Scientist: The target is a DUF3303 domain-containing protein from Hyphomicrobiales: MMLRTHLDAHDGSEAIKSGALQKAIGAFIEKFKPEAAYYTTDNGLRSGLYVFDMKEPSLSVVIAEPFFDLGCKVTLSPCMTAEDLRAGFEATGL

The starting design is a 78-residue minibinder: QSRQEVVEIMKRELKALPKEYREQAKEFLRIVSRDDADNYAFPVQAKGDEAALRLMELIGILMYLTPAENREILAALN

Here is the predicted structure of the unmutated complex.
């Protein structure tokens, strides 16, 4: 799975002062232990992108709500590693 | 929690990182300490390492600090 967050500087500043940003990021990383992260900007918004394993679909609520409360735009997307893609081709027998 | 308290926490937590990850944090800080920082993409790989996970957490906070705050933090690591 890939988590992608977008948050503007003003809402980010408020979340730093309240401690909510630190808590949302810390809780996500502690629970899901992402294998990779990418820190970027996107149309003037700060953006974090995290690659992690999500065991069940109900976890999407657990992940998204703390970031929504900060004012983030949140996207969760399936993604494959190179190994996942190779295993998929093996399973097809092509 | 004041912004200056966050800055001091970042200094302490970044100094506690193993050298490899502390140097990666400094690379990120050089980017975001510029007033015109934009259009960057900075990768972190966990490698199954708790220190790399800590680096992810800290960088995720640094990206929301001001360039001046990040300059102060970078200076403290040099």
């Amino acid at each position: 799975m890939m988590l992608r967050t977008h948050l503007d500087a003003h809402d980010g500043s408020e979340a730093i002062k309240s401690g909510a940003l630190q808590k949302a990021i810390g809780a996500f990383i502690e629970k899901f232990k992402p294998e990779a992260a990418y820190y970027t900007t996107d149309n003037g918004l700060r953006s974090g992108l995290y690659v992690f394993d999500m065991k069940e679909p109900s976890l999407s609520v657990v992940i998204a709500e703390p970031f929504f409360d900060l004012g983030c735009k949140v996207t969760l997307s399936p993604c494959m590693t190179a190994e996942d893609l190779r295993a998929g081709f093996e399973a097809t027998g092509l | 929690q004041s912004r200056q308290e966050v800055v001091e926490i970042m200094k302490r937590e970044l100094k506690a990182l193993p050298k490899e990850y502390r140097e990666q944090a400094k690379e990120f800080l050089r980017i975001v300490s510029r007033d015109d920082a934009d259009n960057y993409a900075f990768p972190v790989q966990a490698k199954g390492d708790e220190a790399a996970l800590r680096l992810m957490e800290l960088i995720g906070i640094l990206m929301y600090l001001t360039p001046a705050e990040n300059r102060e933090i970078l200076a403290a690591l040099n």

How does it sit?

Colleague: Its strand pairs with the target strand around A37 and Y39. Its third helix lies across target I25, G26 and I29, with binder E50 forming a salt bridge to target K33, and its N-terminus reaches target K17. Every structure and outcome here is computed, with no affinity measured.

Scientist: Take each step against the parent, the best design so far. Does Q1R+L53R+E57Q favour or disfavour binding?

Colleague: It disfavours predicted binding, so the parent stays. The N-terminal R1 loses glutamine's hydrogen bonds to target K17 and Q22. In helix 3, Q57 shifts from target I25 toward I29, and R53 keeps leucine's neighbours, target I29 and K33. Its positive charge may disturb K33, whose salt bridge disappears.

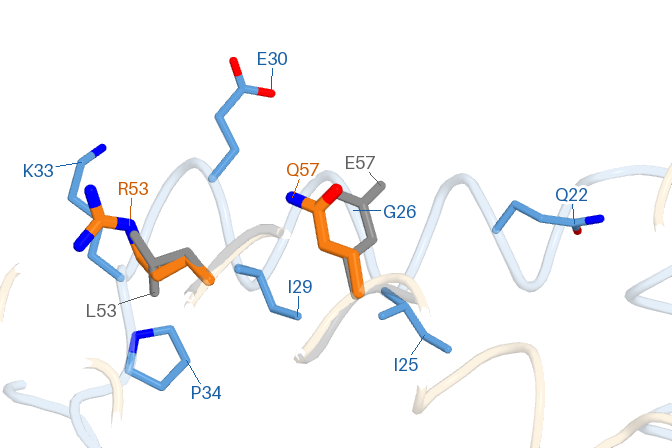
Binder E57Q and L53R near target I25, I29 and K33, with old side chains gray, new ones orange and target residues blue. Dashes in these pictures mark polar contacts in a single prediction; the text follows the consensus of the predictions, so the two can differ.

Scientist: Is L53M+M56E+E57L a gain, a loss or neutral?

Colleague: A large predicted loss, and it is dropped. These helix 3 mutations leave no reliable placement for the binder. M56 had rested against target P34, A36 and A37, where a charge could be costly to bury, but that is inference.

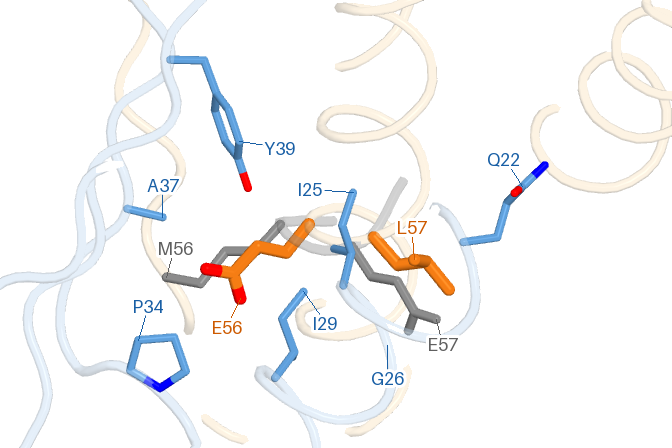
Binder M56E and E57L near target I25, P34 and A37.

Scientist: Where does P43K+K47R+E57Y stand relative to the parent?

Colleague: Ahead in the predictions, so it becomes the parent. Y57 keeps glutamate's contacts with target I25 and G26 and adds Q22, plausibly because a broad ring covers that helix face well. In the strand, K43 adds a hydrogen bond to target Y38, which proline only leaned against. Loop residue R47 merely grazes target E35.

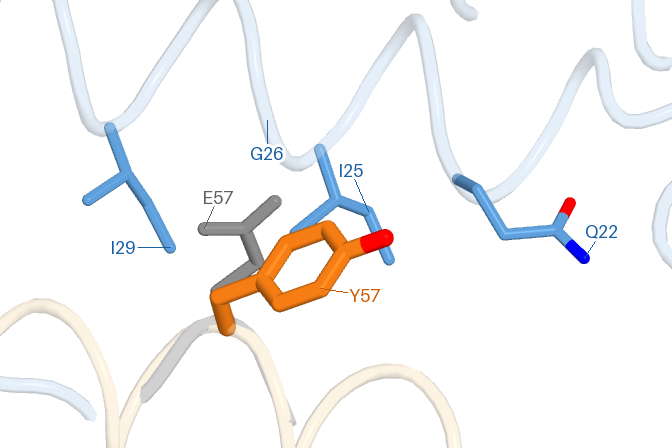
Binder E57Y near target Q22, I25 and G26.

Scientist: Is the binder worse after I59F+G60M+L65V?

Colleague: No, it is predicted to bind about the same, and the parent stays. In helix 3, F59 meets target Y39 as isoleucine did, while M60 reaches target L21 and I25, improving on glycine's marginal contact. Loop position 65 still just brushes target I16. Lost strand contacts with target Y38 and Y39 may offset the additions.

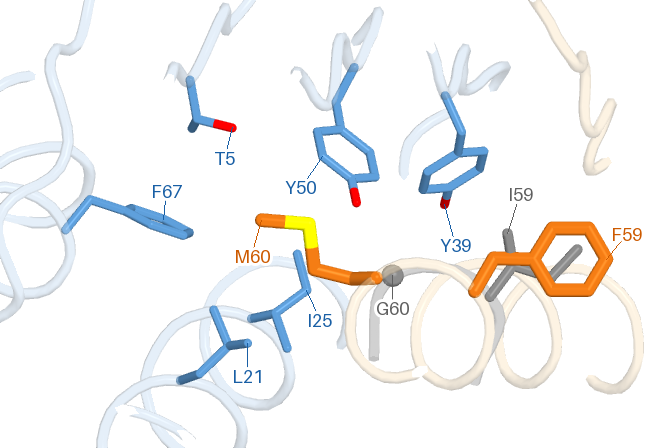
Binder G60M and I59F near target L21, I25 and Y39.

Scientist: I only have budget for improvements. Does R3S+R47K+A52G+L53F qualify?

Colleague: It qualifies: predicted binding rises, making this the parent. F53 extends leucine's contact with target I29 and K33 to P34, so a larger hydrophobic side chain may suit that patch. S3, in helix 1, gives up a hydrogen bond to target S13, and K47 and G52 make no lasting contact. No mutation can take sole credit.

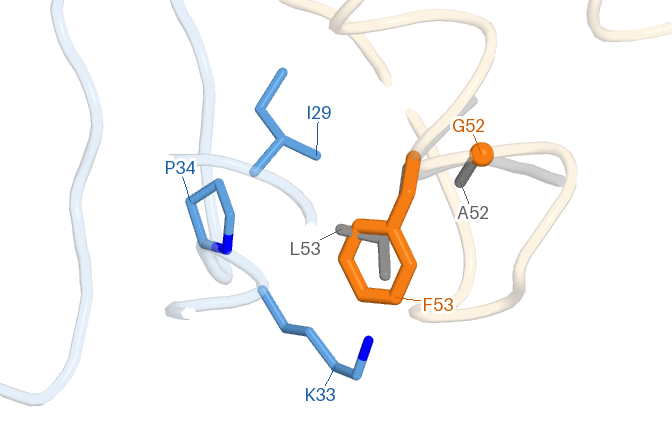
Binder L53F and A52G near target I29, K33 and P34.

Scientist: Is Q1M+M56I+Y57M a poorer binder than that?

Colleague: Yes, it is predicted to be poorer and is set aside. M1 keeps the backbone bond to target K17 but loses Q22. I56 adds contact with target I29 and Y50, yet M57 holds only I25, releasing target Q22 and G26. The reduced coverage may outweigh the addition.

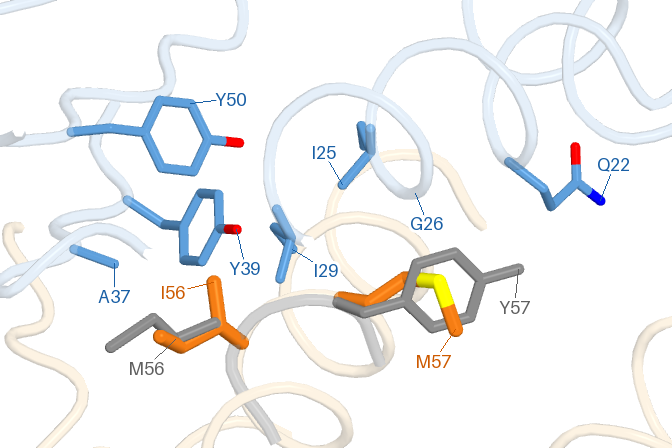
Binder M56I and Y57M near target I25, I29 and Y50.

Scientist: Which way does N39F+F42I+K43R push binding?

Colleague: Strongly down in the predictions, so we keep the parent. In the strand, I42 still pairs with target Y39 and R43 still meets target Y38. In the preceding loop, F39 loses asparagine's backbone hydrogen bond to target T41. Binder F28 also leaves target Y39, suggesting a wider disturbance.

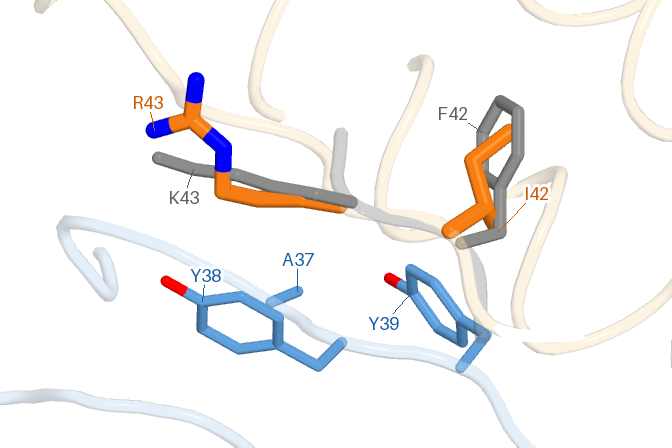
Binder F42I and K43R near target Y38 and Y39.

Scientist: How would you label I9E+R54K+M63T?

Colleague: A predicted gain, and it is carried forward. Helical positions 9 and 54 make no persistent target contact before or after. T63, late in helix 3, keeps methionine's hold on target R46 but gives up Y39 and S47. Meanwhile, binder Y40 gains a hydrogen bond to target R46, and binder Y64 reaches target A9. The smaller threonine may let its neighbours settle, though it isn't tested alone.

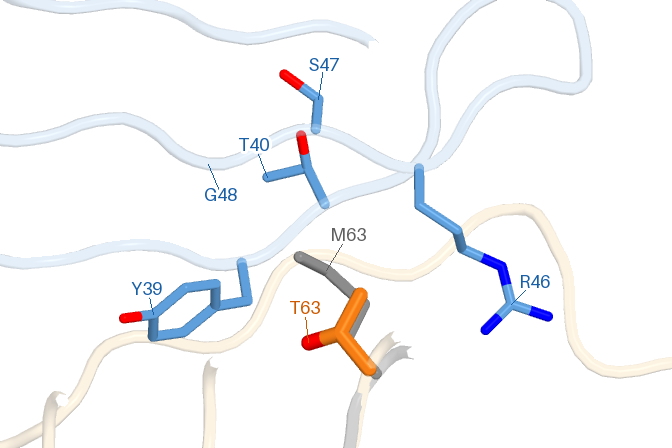
Binder M63T near target Y39, R46 and S47.

Scientist: Where does A37G+E50R+Y57Q fall beside this parent?

Colleague: Behind it in predicted binding, so it isn't kept. R50 loses the salt bridge to target K33, as expected when an acid becomes a base. Q57 trades target Q22 for I29, and loop residue G37 loses alanine's faint contact with target R46.

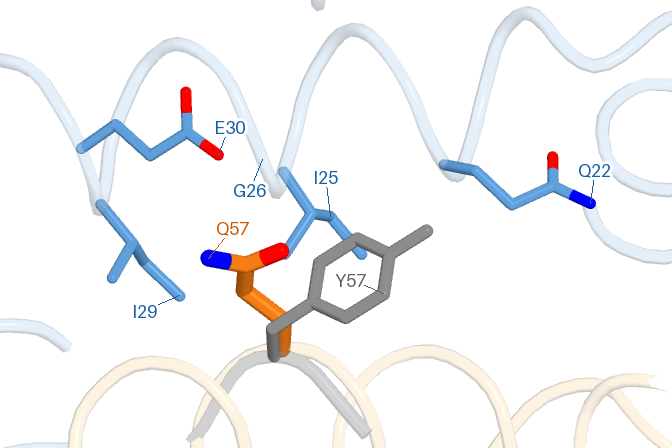
Binder Y57Q near target Q22, I25 and I29.

Scientist: Does V32A+A37I+K43R+Y64H make it a worse binder?

Colleague: Yes, far worse by prediction, and the parent stands. Y64, ending helix 3, nestles among target L7, A9, G12, I16, L21 and R46, with backbone-involving hydrogen bonds to S13 and R46. The smaller histidine loses those bonds, along with A9 and G12. A32 in helix 2 and I37 no longer graze target R46. R43 adds a hydrogen bond to target Y38, apparently too little compensation.

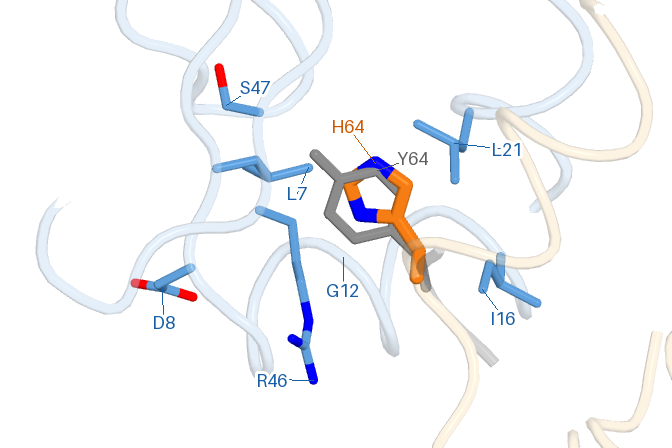
Binder Y64H near target L7, I16, L21 and R46.

Scientist: Is Y40Q+M56F+I61L worth my budget?

Colleague: No, predicted binding drops sharply, and it is discarded. In the parent, strand residue Y40 spans target Y39, T40, T41 and R46, while helix 3 sets M56 against target A37 and I61 against target L21 and Q22. The variant has no trustworthy bound arrangement, so contacts cannot identify the cause.

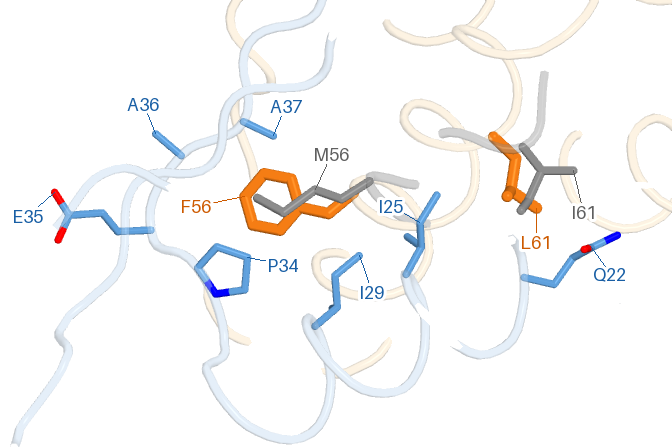
Binder M56F and I61L near target Q22, I29 and A37.

Scientist: Does Y40I+Y57T+Y64I give a poorer binder?

Colleague: Yes, a much poorer one in the model, so the parent remains. I40 retains only the backbone pairing with target T41, and T57 touches only target I25. I64 keeps some hydrophobic contacts but loses target L7, A9 and tyrosine's hydrogen bonds. These shorter, branched side chains seem unable to cover what the rings did.

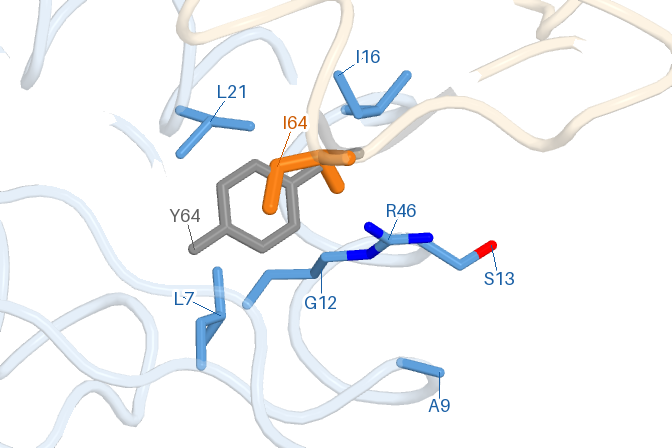
Binder Y64I near target L7, I16, L21 and R46.

Scientist: Does Y40L+Y64W+T66V help or hinder binding?

Colleague: It greatly hinders predicted binding and is left behind. L40 still meets target Y39 and T40 but loses R46. W64 loses target A9, G12, I16 and the hydrogen bonds, so a bigger ring apparently doesn't reproduce tyrosine's fit. Loop residue V66 loses threonine's slight contact with target S13.

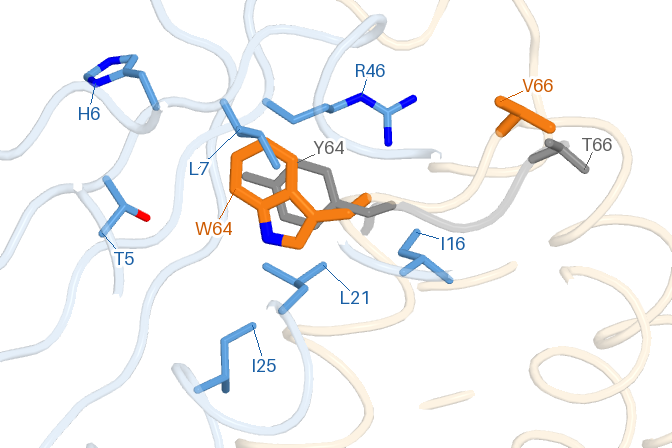
Binder Y64W and T66V near target L7, L21 and R46.

Scientist: Gain, loss or neutral for Q1E+S3Y+Y40Q+F42V?

Colleague: A heavy predicted loss, leaving the parent in place. E1 and V42 preserve their backbone bonds to target K17 and Y39, and Y3 loses serine's glancing contact with K17. Q40 exchanges all of tyrosine's contacts for a backbone bond to target T40, which looks the likeliest cost.

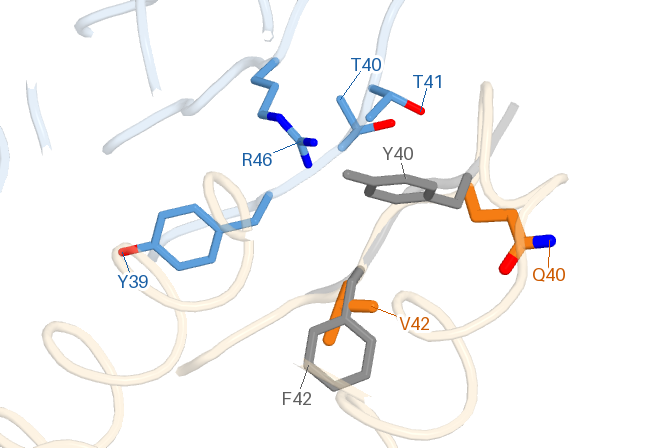
Binder Y40Q and F42V near target Y39, T40, T41 and R46.

Scientist: How does V32L+K43M+L65M compare with the parent?

Colleague: It trails in the predictions and isn't adopted. M43 meets target Y38 as lysine did, but L32 no longer brushes target R46, and M65 loosens leucine's contact with target I16. Binder F28 and N39 also lose hold of target Y39 and T41, respectively, which the local changes don't readily explain.

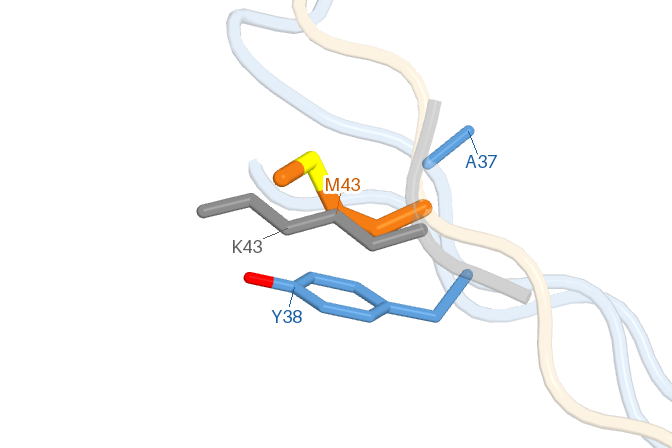
Binder K43M near target A37 and Y38.

Scientist: Is binding worse after S3R+N39D+K43A+Y57E?

Colleague: Yes, it is predicted to be much worse, so the parent holds. R3 regains its hydrogen bond to target S13, D39 keeps the backbone bond to target T41, and A43 still touches target Y38. However, E57 loses target Q22, and binder Y40 loses its hydrogen bond to target R46. Added negative charge might also sit poorly here.

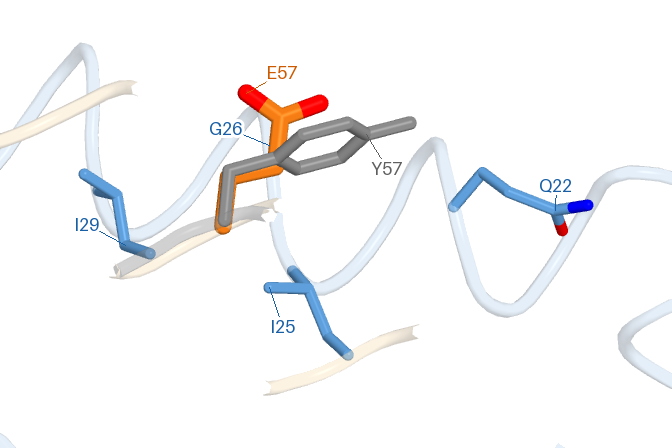
Binder Y57E near target Q22, I25 and G26.

Scientist: Would Q1M+F53L+Y57R earn a place in the budget?

Colleague: It wouldn't; predicted binding falls, and the parent stays. M1 loses the backbone bond to target K17. L53 meets target I29 and K33 just as phenylalanine does in this parent, while R57 keeps target I25 and G26 but misses Q22.

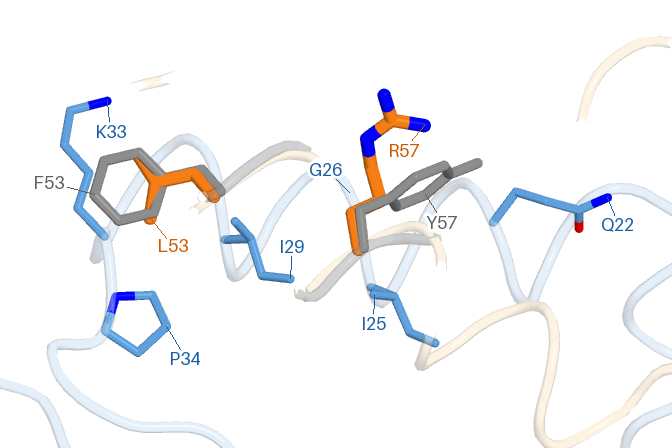
Binder Y57R and F53L near target Q22, I25, I29 and K33.

Scientist: Which design comes out best overall?

Colleague: The one carrying R3S+I9E+P43K+A52G+L53F+R54K+E57Y+M63T, with position 47 back to lysine. It has a confidently modelled interface and is predicted to bind far better than the start.

Its sequence is: QSSQEVVEEMKRELKALPKEYREQAKEFLRIVSRDDADNYAFKVQAKGDEAGFKLMYLIGILTYLTPAENREILAALN

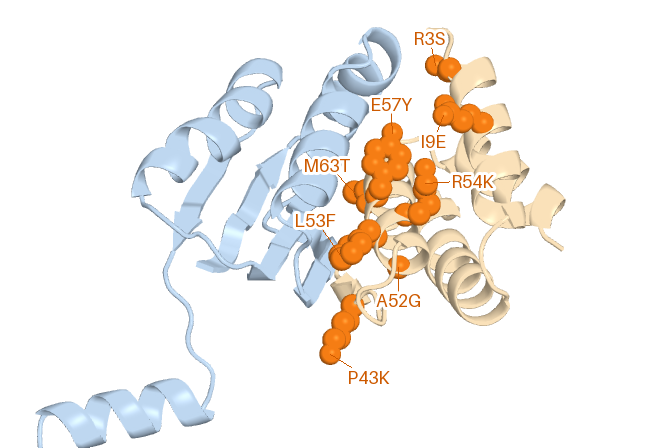
The whole final complex, with the target pale blue, the binder pale orange and side chains that differ from the start as orange spheres.

Scientist: So what does this target want from a binder?

Colleague: The predictions favour a strand paired with target A37, Y39 and T41, alongside a helix covering the target's hydrophobic patches. Binder tyrosines appear to carry the interface: Y40 across target Y39 to T41 and R46, Y57 over target Q22, I25 and G26, and Y64 among target L7, I16 and L21. Every variant replacing one of these falls behind, sharply so for 40 and 64, although always alongside other mutations.

Around them, the favoured design has an acid at binder 50 facing target K33, hydrophobic side chains at 53 and 56, lysine at 43 beside target Y38, and a compact threonine at 63. The predictions argue against positive charge facing target K33 and against trading the tyrosines for smaller or charged residues, or for tryptophan at 64. Extra bulk at binder 59 and 60 brings no evident predicted benefit.